# Antibody replacements at the surface of a RelE/StbE toxin

The target is a RelE/StbE family toxin from Bacillota, part of a bacterial toxin–antitoxin module. The site spans loops, strands and helices, mixing charged side chains with hydrophobic ones.

Target sequence: MKYKIVRTDKADEQLREITFYIAEDSGSIDIALNYLDKIEAAINDLEDFSMSGSIPRYSILRKQGYRVLIVERHLIFYKVDDNKRTVIIYAIVDGRREYRNLI

Starting antibody Fv: VH: QVQLVQSGAEVKKPGASVKVSCKGSGYTLEGYNMHWVRQAPGQRLEWIGEILLVVDHAYYNQKFKGRVTLTVDISASTAYMELSSLRSEDTAVYYCARVPPDEYGKPYEEVWGQGTLVTVSS VL: DVVMTQSPLSLPVTPGEPASISCRSSQSLLQSWGYTYLNWYLQKPGQSPQLLIYGASNRASGVPDRFSGSGSGTDFTLKISRVEAEDVGVYYCMQSGSSPYTFGQGTKVEIK

A model of the two together, with the target as the first chain:
């Protein structure tokens, strides 16, 4: 069944920052756009596979209902609202960071 | 105090595999990553890989991909590194380390195991 | 791979005097959110490495304030304001900004 995908303003801002960083660091807009495509493809798969993300072992996030997709070095934190058949993307962050403050 | 205790020294023949354990005490796994690093005699430290404990996902130095597997048994508080198809140049001391994420608040510290000597006979 | 180059590779010191170690990376270690993935480690004789400095300039827990790190981008420095006998060993810089994570050659600090 298809779920609606909604991204928070924070998640959108984080994705833009990631994309700009990759473009600047690599010197290639194409590299950055290909990476963005990977992230967006993984998010879009949640329309059909809303429960496919890993359950985080971090207890507070697990109890809050978070799931995680992994794309390269980035973690995509989301929740599923079954009542509204909606997937909410809360954060997209580098897995090396203390992401509890970024979600 | 948090401590990581590694399995004992191993002597292996070329082509064999080795599995080094890294058992923790006095810690929780939340928010930490486990790294594996080796040091051949007289050489600099060399990163093997890391496992993100929160999502049970490993990243590998491409030099070792296909030969190394990093795993964790949360219930046993033990991380494992398995290296297959051993060569004489794999002779080294292998370390595990528990590493906090960047920007972690204070206290910020890494905990390293004592090291495990793996000797591959020539 | 990002190449980490340390200087000097051998550093004889007199207790009580300052010491300085340089580390250069082949590419910037600075991230867009302001964090710099550069660590300093000390490996004392016969021991595991221990973290001294993370994020280029932050002292790890329990590290004496005579140790300080500085630098940005590609050029980094570890300073010991007054060397003590317990500071002998091999010092490594390490980058974790790009996979694979890589270490410098090491700087052996010893009492002359």
């Amino acid at each position: 069944m298809k779920y609606k995908i909604v991204r928070t303003d924070k998640a959108d801002e984080q994705l833009r920052e990631i994309t700009f960083y990759i473009a600047e660091d690599s010197g290639s807009i194409d590299i950055a756009l290909n990476y963005l495509d990977k992230i967006e493809a993984a998010i879009n798969d949640l329309e059909d596979f809303s429960m496919s993300g890993s359950i985080p072992r971090y207890s507070i996030l697990r109890k809050q209902g978070y799931r995680v997709l992994i794309v390269e070095r980035h973690l995509i934190f989301y929740k599923v609202d079954d009542n509204k058949r909606t997937v909410i993307i809360y954060a997209i962050v580098d897995g090396r960071r203390e992401y509890r403050n970024l979600i | 105090q948090v401590q990581l205790v590694q399995s004992g020294a191993e002597v292996k023949k070329p082509g064999a595999s080795v599995k080094v354990s890294c058992k923790g005490s006095g810690y929780t796994l939340e928010g930490y990553n486990m790294h594996w690093v080796r040091q051949a005699p007289g050489q600099r430290l060399e990163w093997i890989g890391e496992i993100l404990l929160v999502v049970d996902h490993a990243y590998y130095n491409q030099k070792f991909k296909g030969r190394v597997t990093l795993t964790v048994d949360i219930s046993a508080s033990t991380a494992y590194m398995e290296l297959s198809s051993l060569r004489s140049e794999d002779t080294a001391v292998y370390y595990c380390a528990r590493v906090p994420p960047d920007e972690y608040g204070k206290p910020y510290e890494e905990v390293w195991g004592q090291g495990t000597l793996v000797t591959v006979s020539s | 791979d990002v190449v980490m180059t340390q200087s000097p590779l051998s550093l004889p010191v007199t207790p009580g005097e300052p010491a300085s170690i340089s580390c250069r990376s082949s590419q910037s270690l600075l991230q867009s959110w302001g964090y710099t993935y550069l660590n300093w480690y000390l490996q004392k004789p016969g021991q595991s490495p221990q973290l001294l400095i993370y994020g280029a300039s932050n002292r790890a827990s329990g590290v004496p304030d005579r140790f300080s790190g500085s630098g940005s981008g590609t050029d980094f420095t570890l300073k010991i304001s007054r060397v003590e006998a317990e500071d002998v060993g091999v010092y490594y810089c390490m980058q974790s900004g790009s996979s694979p994570y890589t270490f410098g050659q090491g700087t052996k600090v010893e009492i002359k």

All structures and binding effects here come from computation rather than experiment. Antibody residues are tagged HC (heavy chain) or LC (light chain), and untagged residues belong to the toxin. Numbering is sequential along each chain. Each mutant is built on and compared with the baseline, the best design so far.

## HC D56N and HC Y59W

What happens when CDR-H2 gives up a charge and takes a larger ring?

Result: Predicted affinity is far lower. In the baseline, HC Asp56 forms a salt bridge with Arg57, while HC Tyr59 lies against Glu72 and Arg73 and hydrogen-bonds to the Glu72 backbone. The mutant has no reliable pose, and neither replacement can be blamed alone.

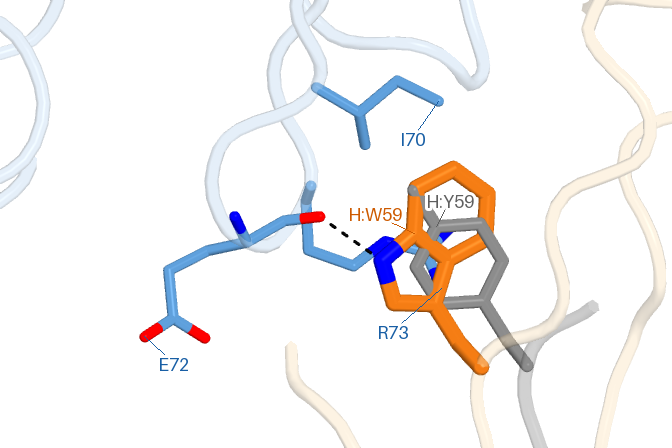
HC Y59W near Ile70, Glu72 and Arg73, with the old side chain gray, the new one orange and target residues blue. Here and below, any dashes link polar atoms that lie close in one sampled model; some don't hold up in repeat predictions, and the text doesn't count them.

## HC Y59R and LC S98N

How does arginine fare at HC 59, alongside asparagine in CDR-L3?

Result: Computed binding goes down sharply. LC Ser98 only grazes Arg96 in the baseline, and the mutant cannot be placed with confidence. Arginine beside the toxin's Arg73 could be repulsive, though the paired replacements leave the cause open.

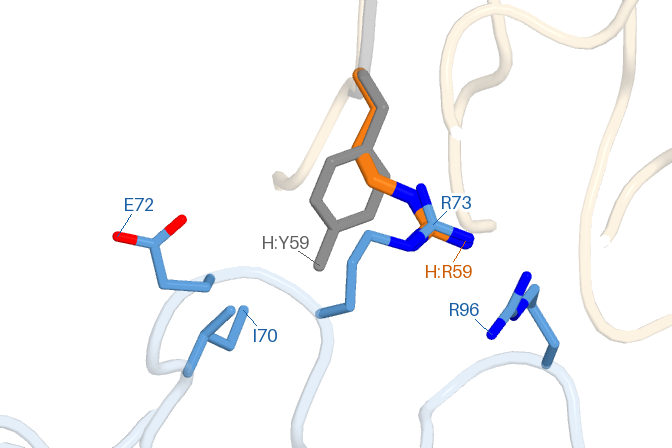
HC Y59R laid onto the earlier pose, near Ile70, Glu72, Arg73 and Arg96.

## HC E103I

What does trading an acid for a hydrophobic residue do in CDR-H3?

Result: The predicted loss is large. HC Glu103 forms a salt bridge with Arg97, which isoleucine cannot do. That is a plausible cause, although there is no dependable mutant structure to inspect.

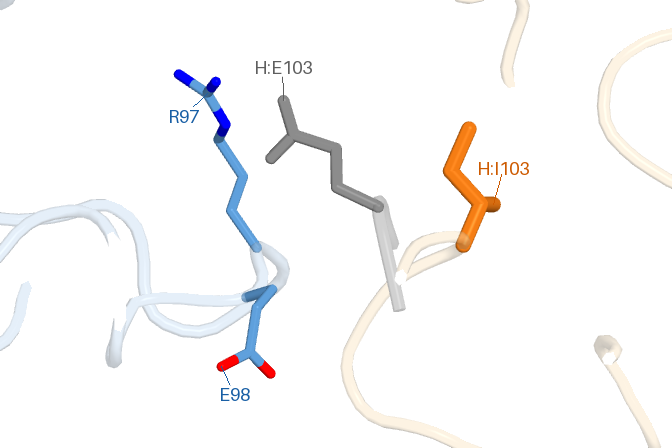
HC E103I beside Arg97 and Glu98.

## LC S32Y

How does CDR-L1 respond to tyrosine in place of serine?

Result: Predicted affinity is higher. LC Ser32 rests against Tyr21, while the tyrosine also reaches Glu17, so broader coverage of this helix may explain the gain. This mutant becomes the baseline.

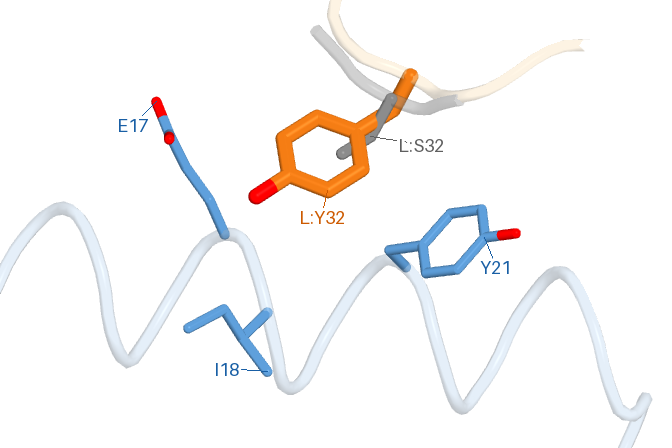
LC S32Y beside Glu17, Ile18 and Tyr21.

## HC G31I and HC P101D

What follows from adding bulk to CDR-H1 and an acid to CDR-H3?

Result: The predicted effect is negative. HC 31 only brushes Tyr58 either way. HC Pro101 sits against Glu98, whereas the aspartate forms a salt bridge with Arg100. HC Leu52 gains a backbone hydrogen bond to Arg57, but HC Glu30 loses Tyr58 and Ser59, and HC Val54 loses Pro56. Replacing glycine and proline may alter the loops' shapes.

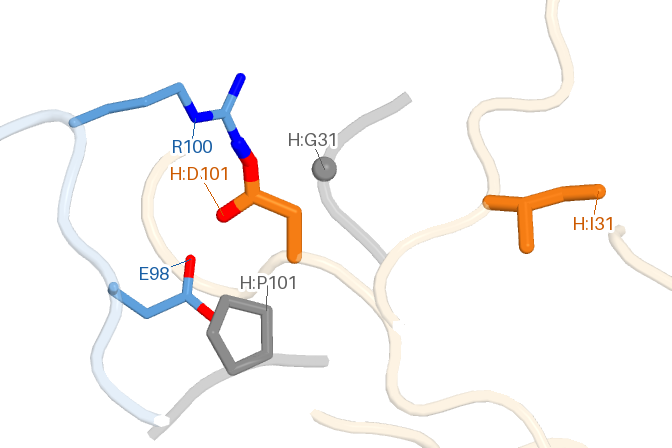
HC P101D and HC G31I with Glu98 and Arg100, the old binder laid onto the new pose.

## HC V55Q and LC W33D

What if hydrophobic residues in CDR-H2 and CDR-L1 turn polar?

Result: The pair is predicted to be very harmful. In the baseline, HC Val55 nestles against Val68 and Ile70, and LC Trp33 covers Asp94 and Arg97. Both replacements could spoil that packing, but no trustworthy pose emerges to show it.

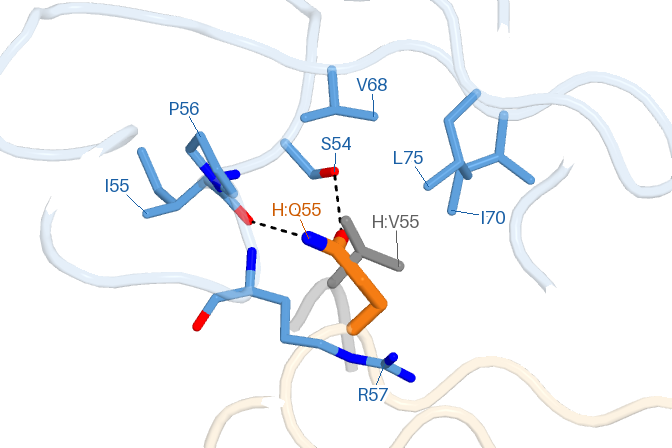
HC V55Q among target residues including Ser54, Val68, Ile70 and Leu75.

## HC E50D and HC D102I

What comes of shortening an acid in CDR-H2 and swapping another for isoleucine in CDR-H3?

Result: Computed binding goes up. HC Glu50 pairs with Arg73 in the starting model but has no stable contact in this baseline, and aspartate makes that salt bridge. HC Ile102 keeps the backbone hydrogen bonds to Arg96 and Glu98 while giving up this position's contacts with Arg97.

Nearby, HC Leu52 gains packing against Leu75, and HC Glu103 leaves Arg97 to sit near the like-charged Glu98. This comparison cannot divide the credit, and both replacements enter the baseline.

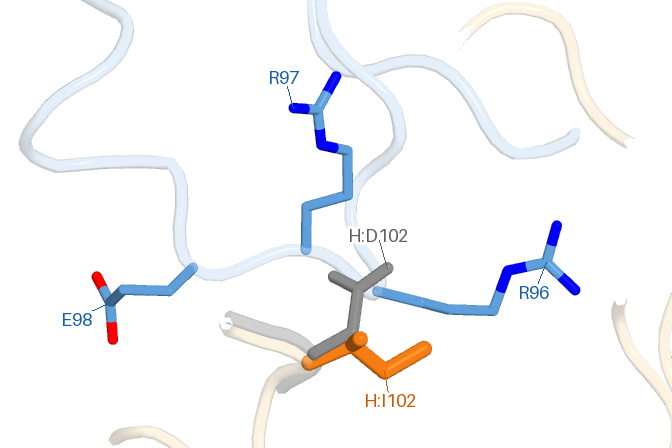
HC D102I beside Arg96, Arg97 and Glu98.

## LC Y32R

How does a positive charge compare with the ring at LC 32?

Result: Predicted affinity is about the same. Tyrosine's packing against Glu17, Ile18 and Tyr21 gives way to a salt bridge with Asp25, perhaps an even trade. The baseline keeps tyrosine.

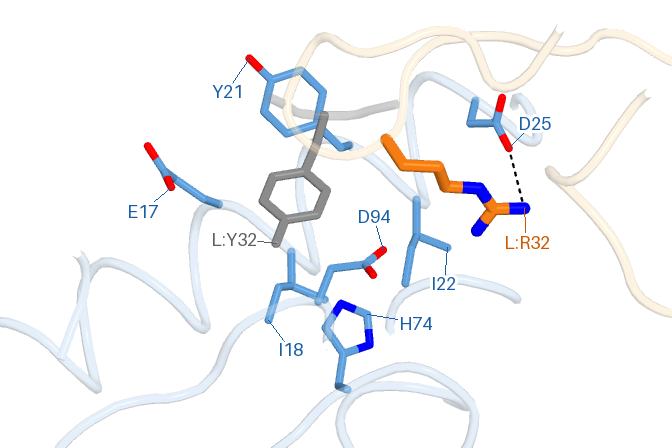
LC Y32R with target residues including Glu17, Ile18, Tyr21 and Asp25.

## LC Y32S

What happens when LC 32 returns to serine?

Result: There is a predicted gain, and serine is carried forward. It hydrogen-bonds to His74 instead of lying against the helix, and LC Ser28 gains a hydrogen bond to Asp25. Bonds from LC Leu30 to Tyr21 and LC Tyr37 to Arg96 disappear.

This reverses the earlier preference for tyrosine. The heavy chain has changed in between, and may now seat CDR-L1 differently.

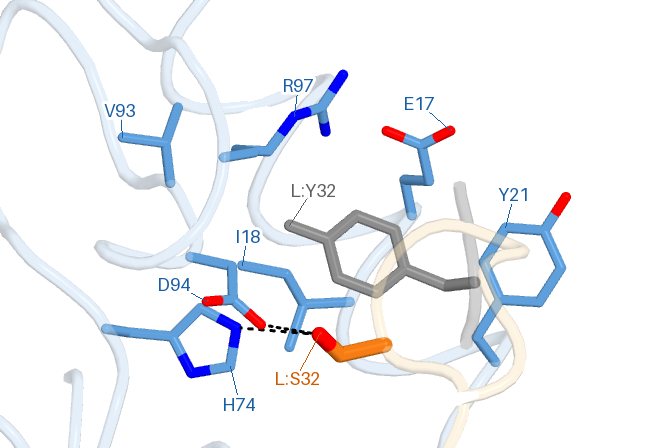
LC Y32S with target residues including Glu17, Tyr21 and His74.

## HC D56P and LC G34A

What do proline in CDR-H2 and alanine in CDR-L1 do together?

Result: The predicted effect is neutral, so the baseline stands. Proline still touches Arg57 but lacks aspartate's salt bridge, and HC Leu53 loses its backbone hydrogen bond there. Alanine meets Tyr21 more fully than glycine does, which may compensate.

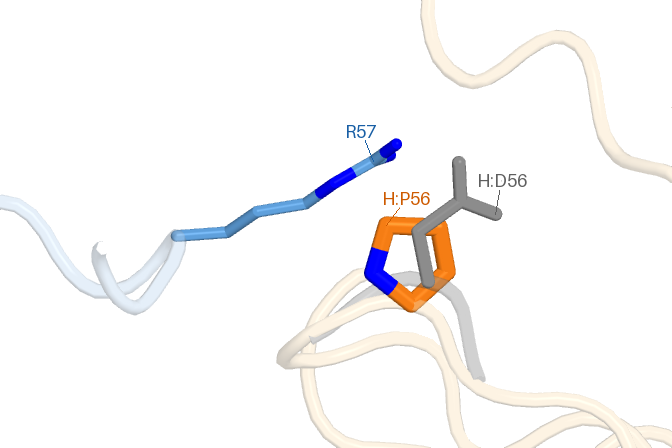
HC D56P beside Arg57.

## LC L30I

Does the branching of this CDR-L1 side chain matter?

Result: Computed binding hardly moves. Leucine just skims Asp25, while isoleucine contacts Ile22 and hydrogen-bonds to Asp25 through its backbone. The extra contacts bring no clear benefit, and leucine stays.

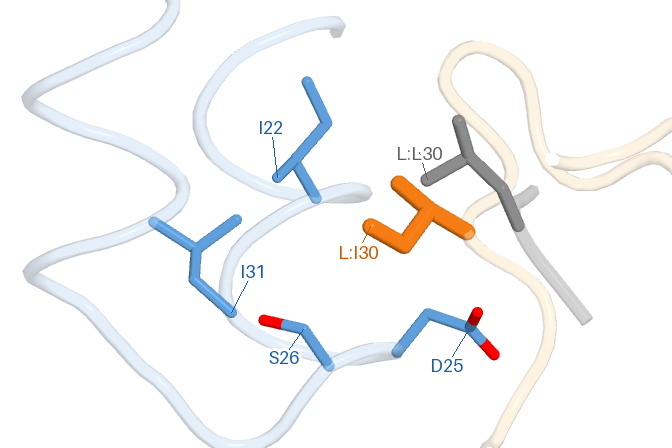
LC L30I near Ile22, Asp25, Ser26 and Ile31.

## HC V54L

How does a larger hydrophobic residue fare here in CDR-H2?

Result: Leucine is predicted to be harmless, with no real gain. It keeps valine's contact with Pro56 and backbone hydrogen bond to Arg57, and also reaches Phe77 and Tyr99. There seems to be room for either, and the baseline retains valine.

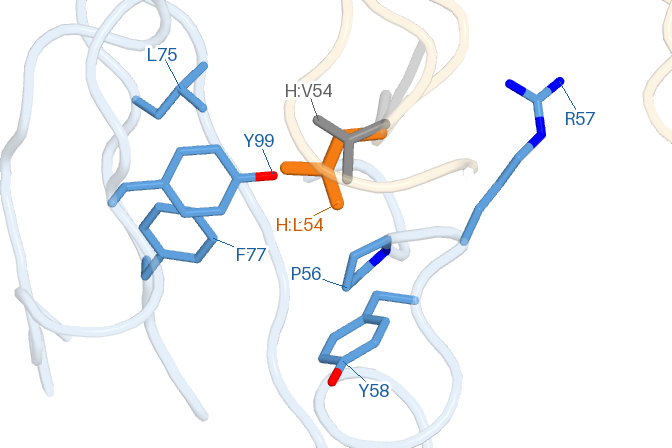
HC V54L among target residues including Pro56, Arg57, Phe77 and Tyr99.

## LC W33D

What does aspartate at LC 33 do on its own?

Result: Predicted affinity is much lower. Tryptophan lies across Asp94 and Arg97. Aspartate forms a salt bridge with Arg97 but brings its negative charge close to Asp94, and LC Tyr37 loses its hydrogen bond to that residue. Repulsion and the missing ring probably outweigh the new bridge.

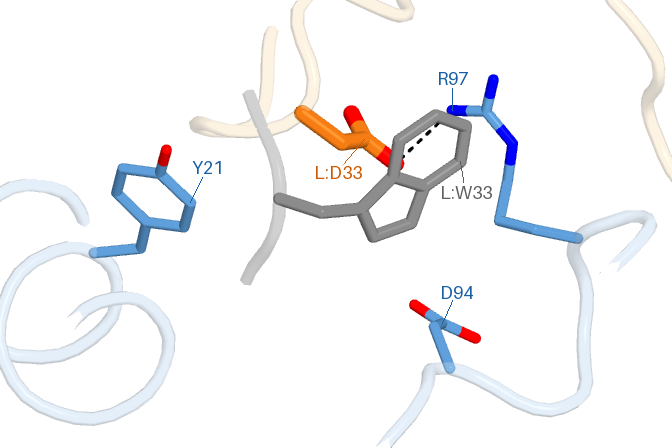
LC W33D near Tyr21, Asp94 and Arg97.

## HC G31Y

What if the glycine at HC 31 becomes tyrosine?

Result: Computed binding is essentially unchanged. Glycine has no lasting contact, whereas tyrosine touches and hydrogen-bonds to Glu98 and Arg100. The contacts do not explain the flat outcome, and glycine stays.

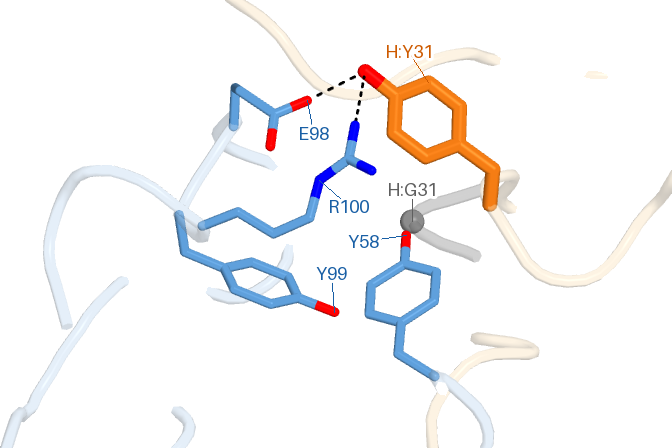
HC G31Y near Tyr58, Glu98, Tyr99 and Arg100.

## HC D50E

Does the length of the acid at HC 50 matter?

Result: The predicted effect is strongly negative. Both acids form a salt bridge with Arg73, but with glutamate, HC Leu52 loses its packing against Leu75. Contacts gained at Ser59 and Tyr99 apparently do not compensate. This mutant isolates the value of HC Asp50 in this background, where its shorter reach may let CDR-H2 settle more snugly.

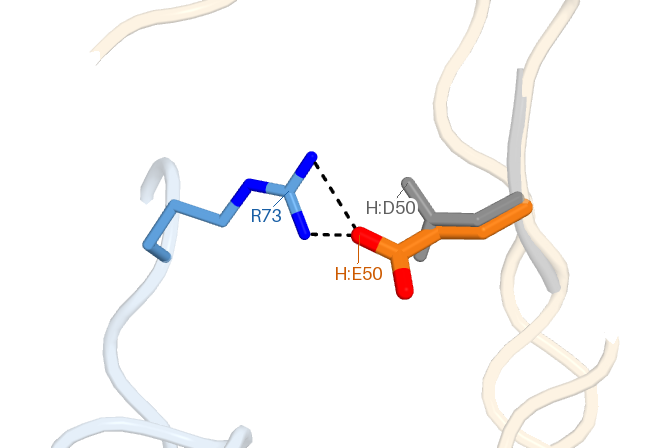
HC D50E beside Arg73.

## The final design

The best design is the starting antibody with HC E50D and HC D102I, with LC 32 back at serine. Its predicted affinity is far higher than the start's, and its interface is modelled with confidence.

Final sequence: VH: QVQLVQSGAEVKKPGASVKVSCKGSGYTLEGYNMHWVRQAPGQRLEWIGDILLVVDHAYYNQKFKGRVTLTVDISASTAYMELSSLRSEDTAVYYCARVPPIEYGKPYEEVWGQGTLVTVSS VL: DVVMTQSPLSLPVTPGEPASISCRSSQSLLQSWGYTYLNWYLQKPGQSPQLLIYGASNRASGVPDRFSGSGSGTDFTLKISRVEAEDVGVYYCMQSGSSPYTFGQGTKVEIK

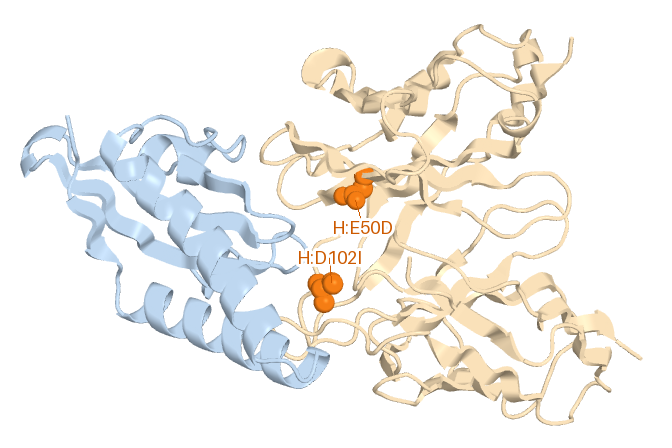
The final complex, with the target pale blue, the binder pale orange, and the HC E50D and HC D102I side chains as orange spheres.

## What this target wants from a binder

In CDR-H2, the predictions favor a short acid at HC 50 facing Arg73, and hydrophobic residues at HC 52, 54 and 55 against Leu75, Pro56, Val68 and Ile70. Valine and leucine both suit HC 54. They also favor keeping HC Tyr59 against Glu72 and Arg73, although the evidence at HC 55 and 59 comes only from paired replacements.

Along the stretch from Asp94 to Glu98, the favored design uses backbone hydrogen bonds from HC Ile102, keeps HC Pro101 and HC Glu103, and supplies aromatic rings at LC 33 and 37. LC 32 depends on context, with serine preferred alongside the final heavy chain.

The predictions argue against aspartate at LC 33, isoleucine at HC 103 and, in the final background, glutamate at HC 50. They give little reason to chase extra contacts at HC 31 or LC 30, where computed binding stays level.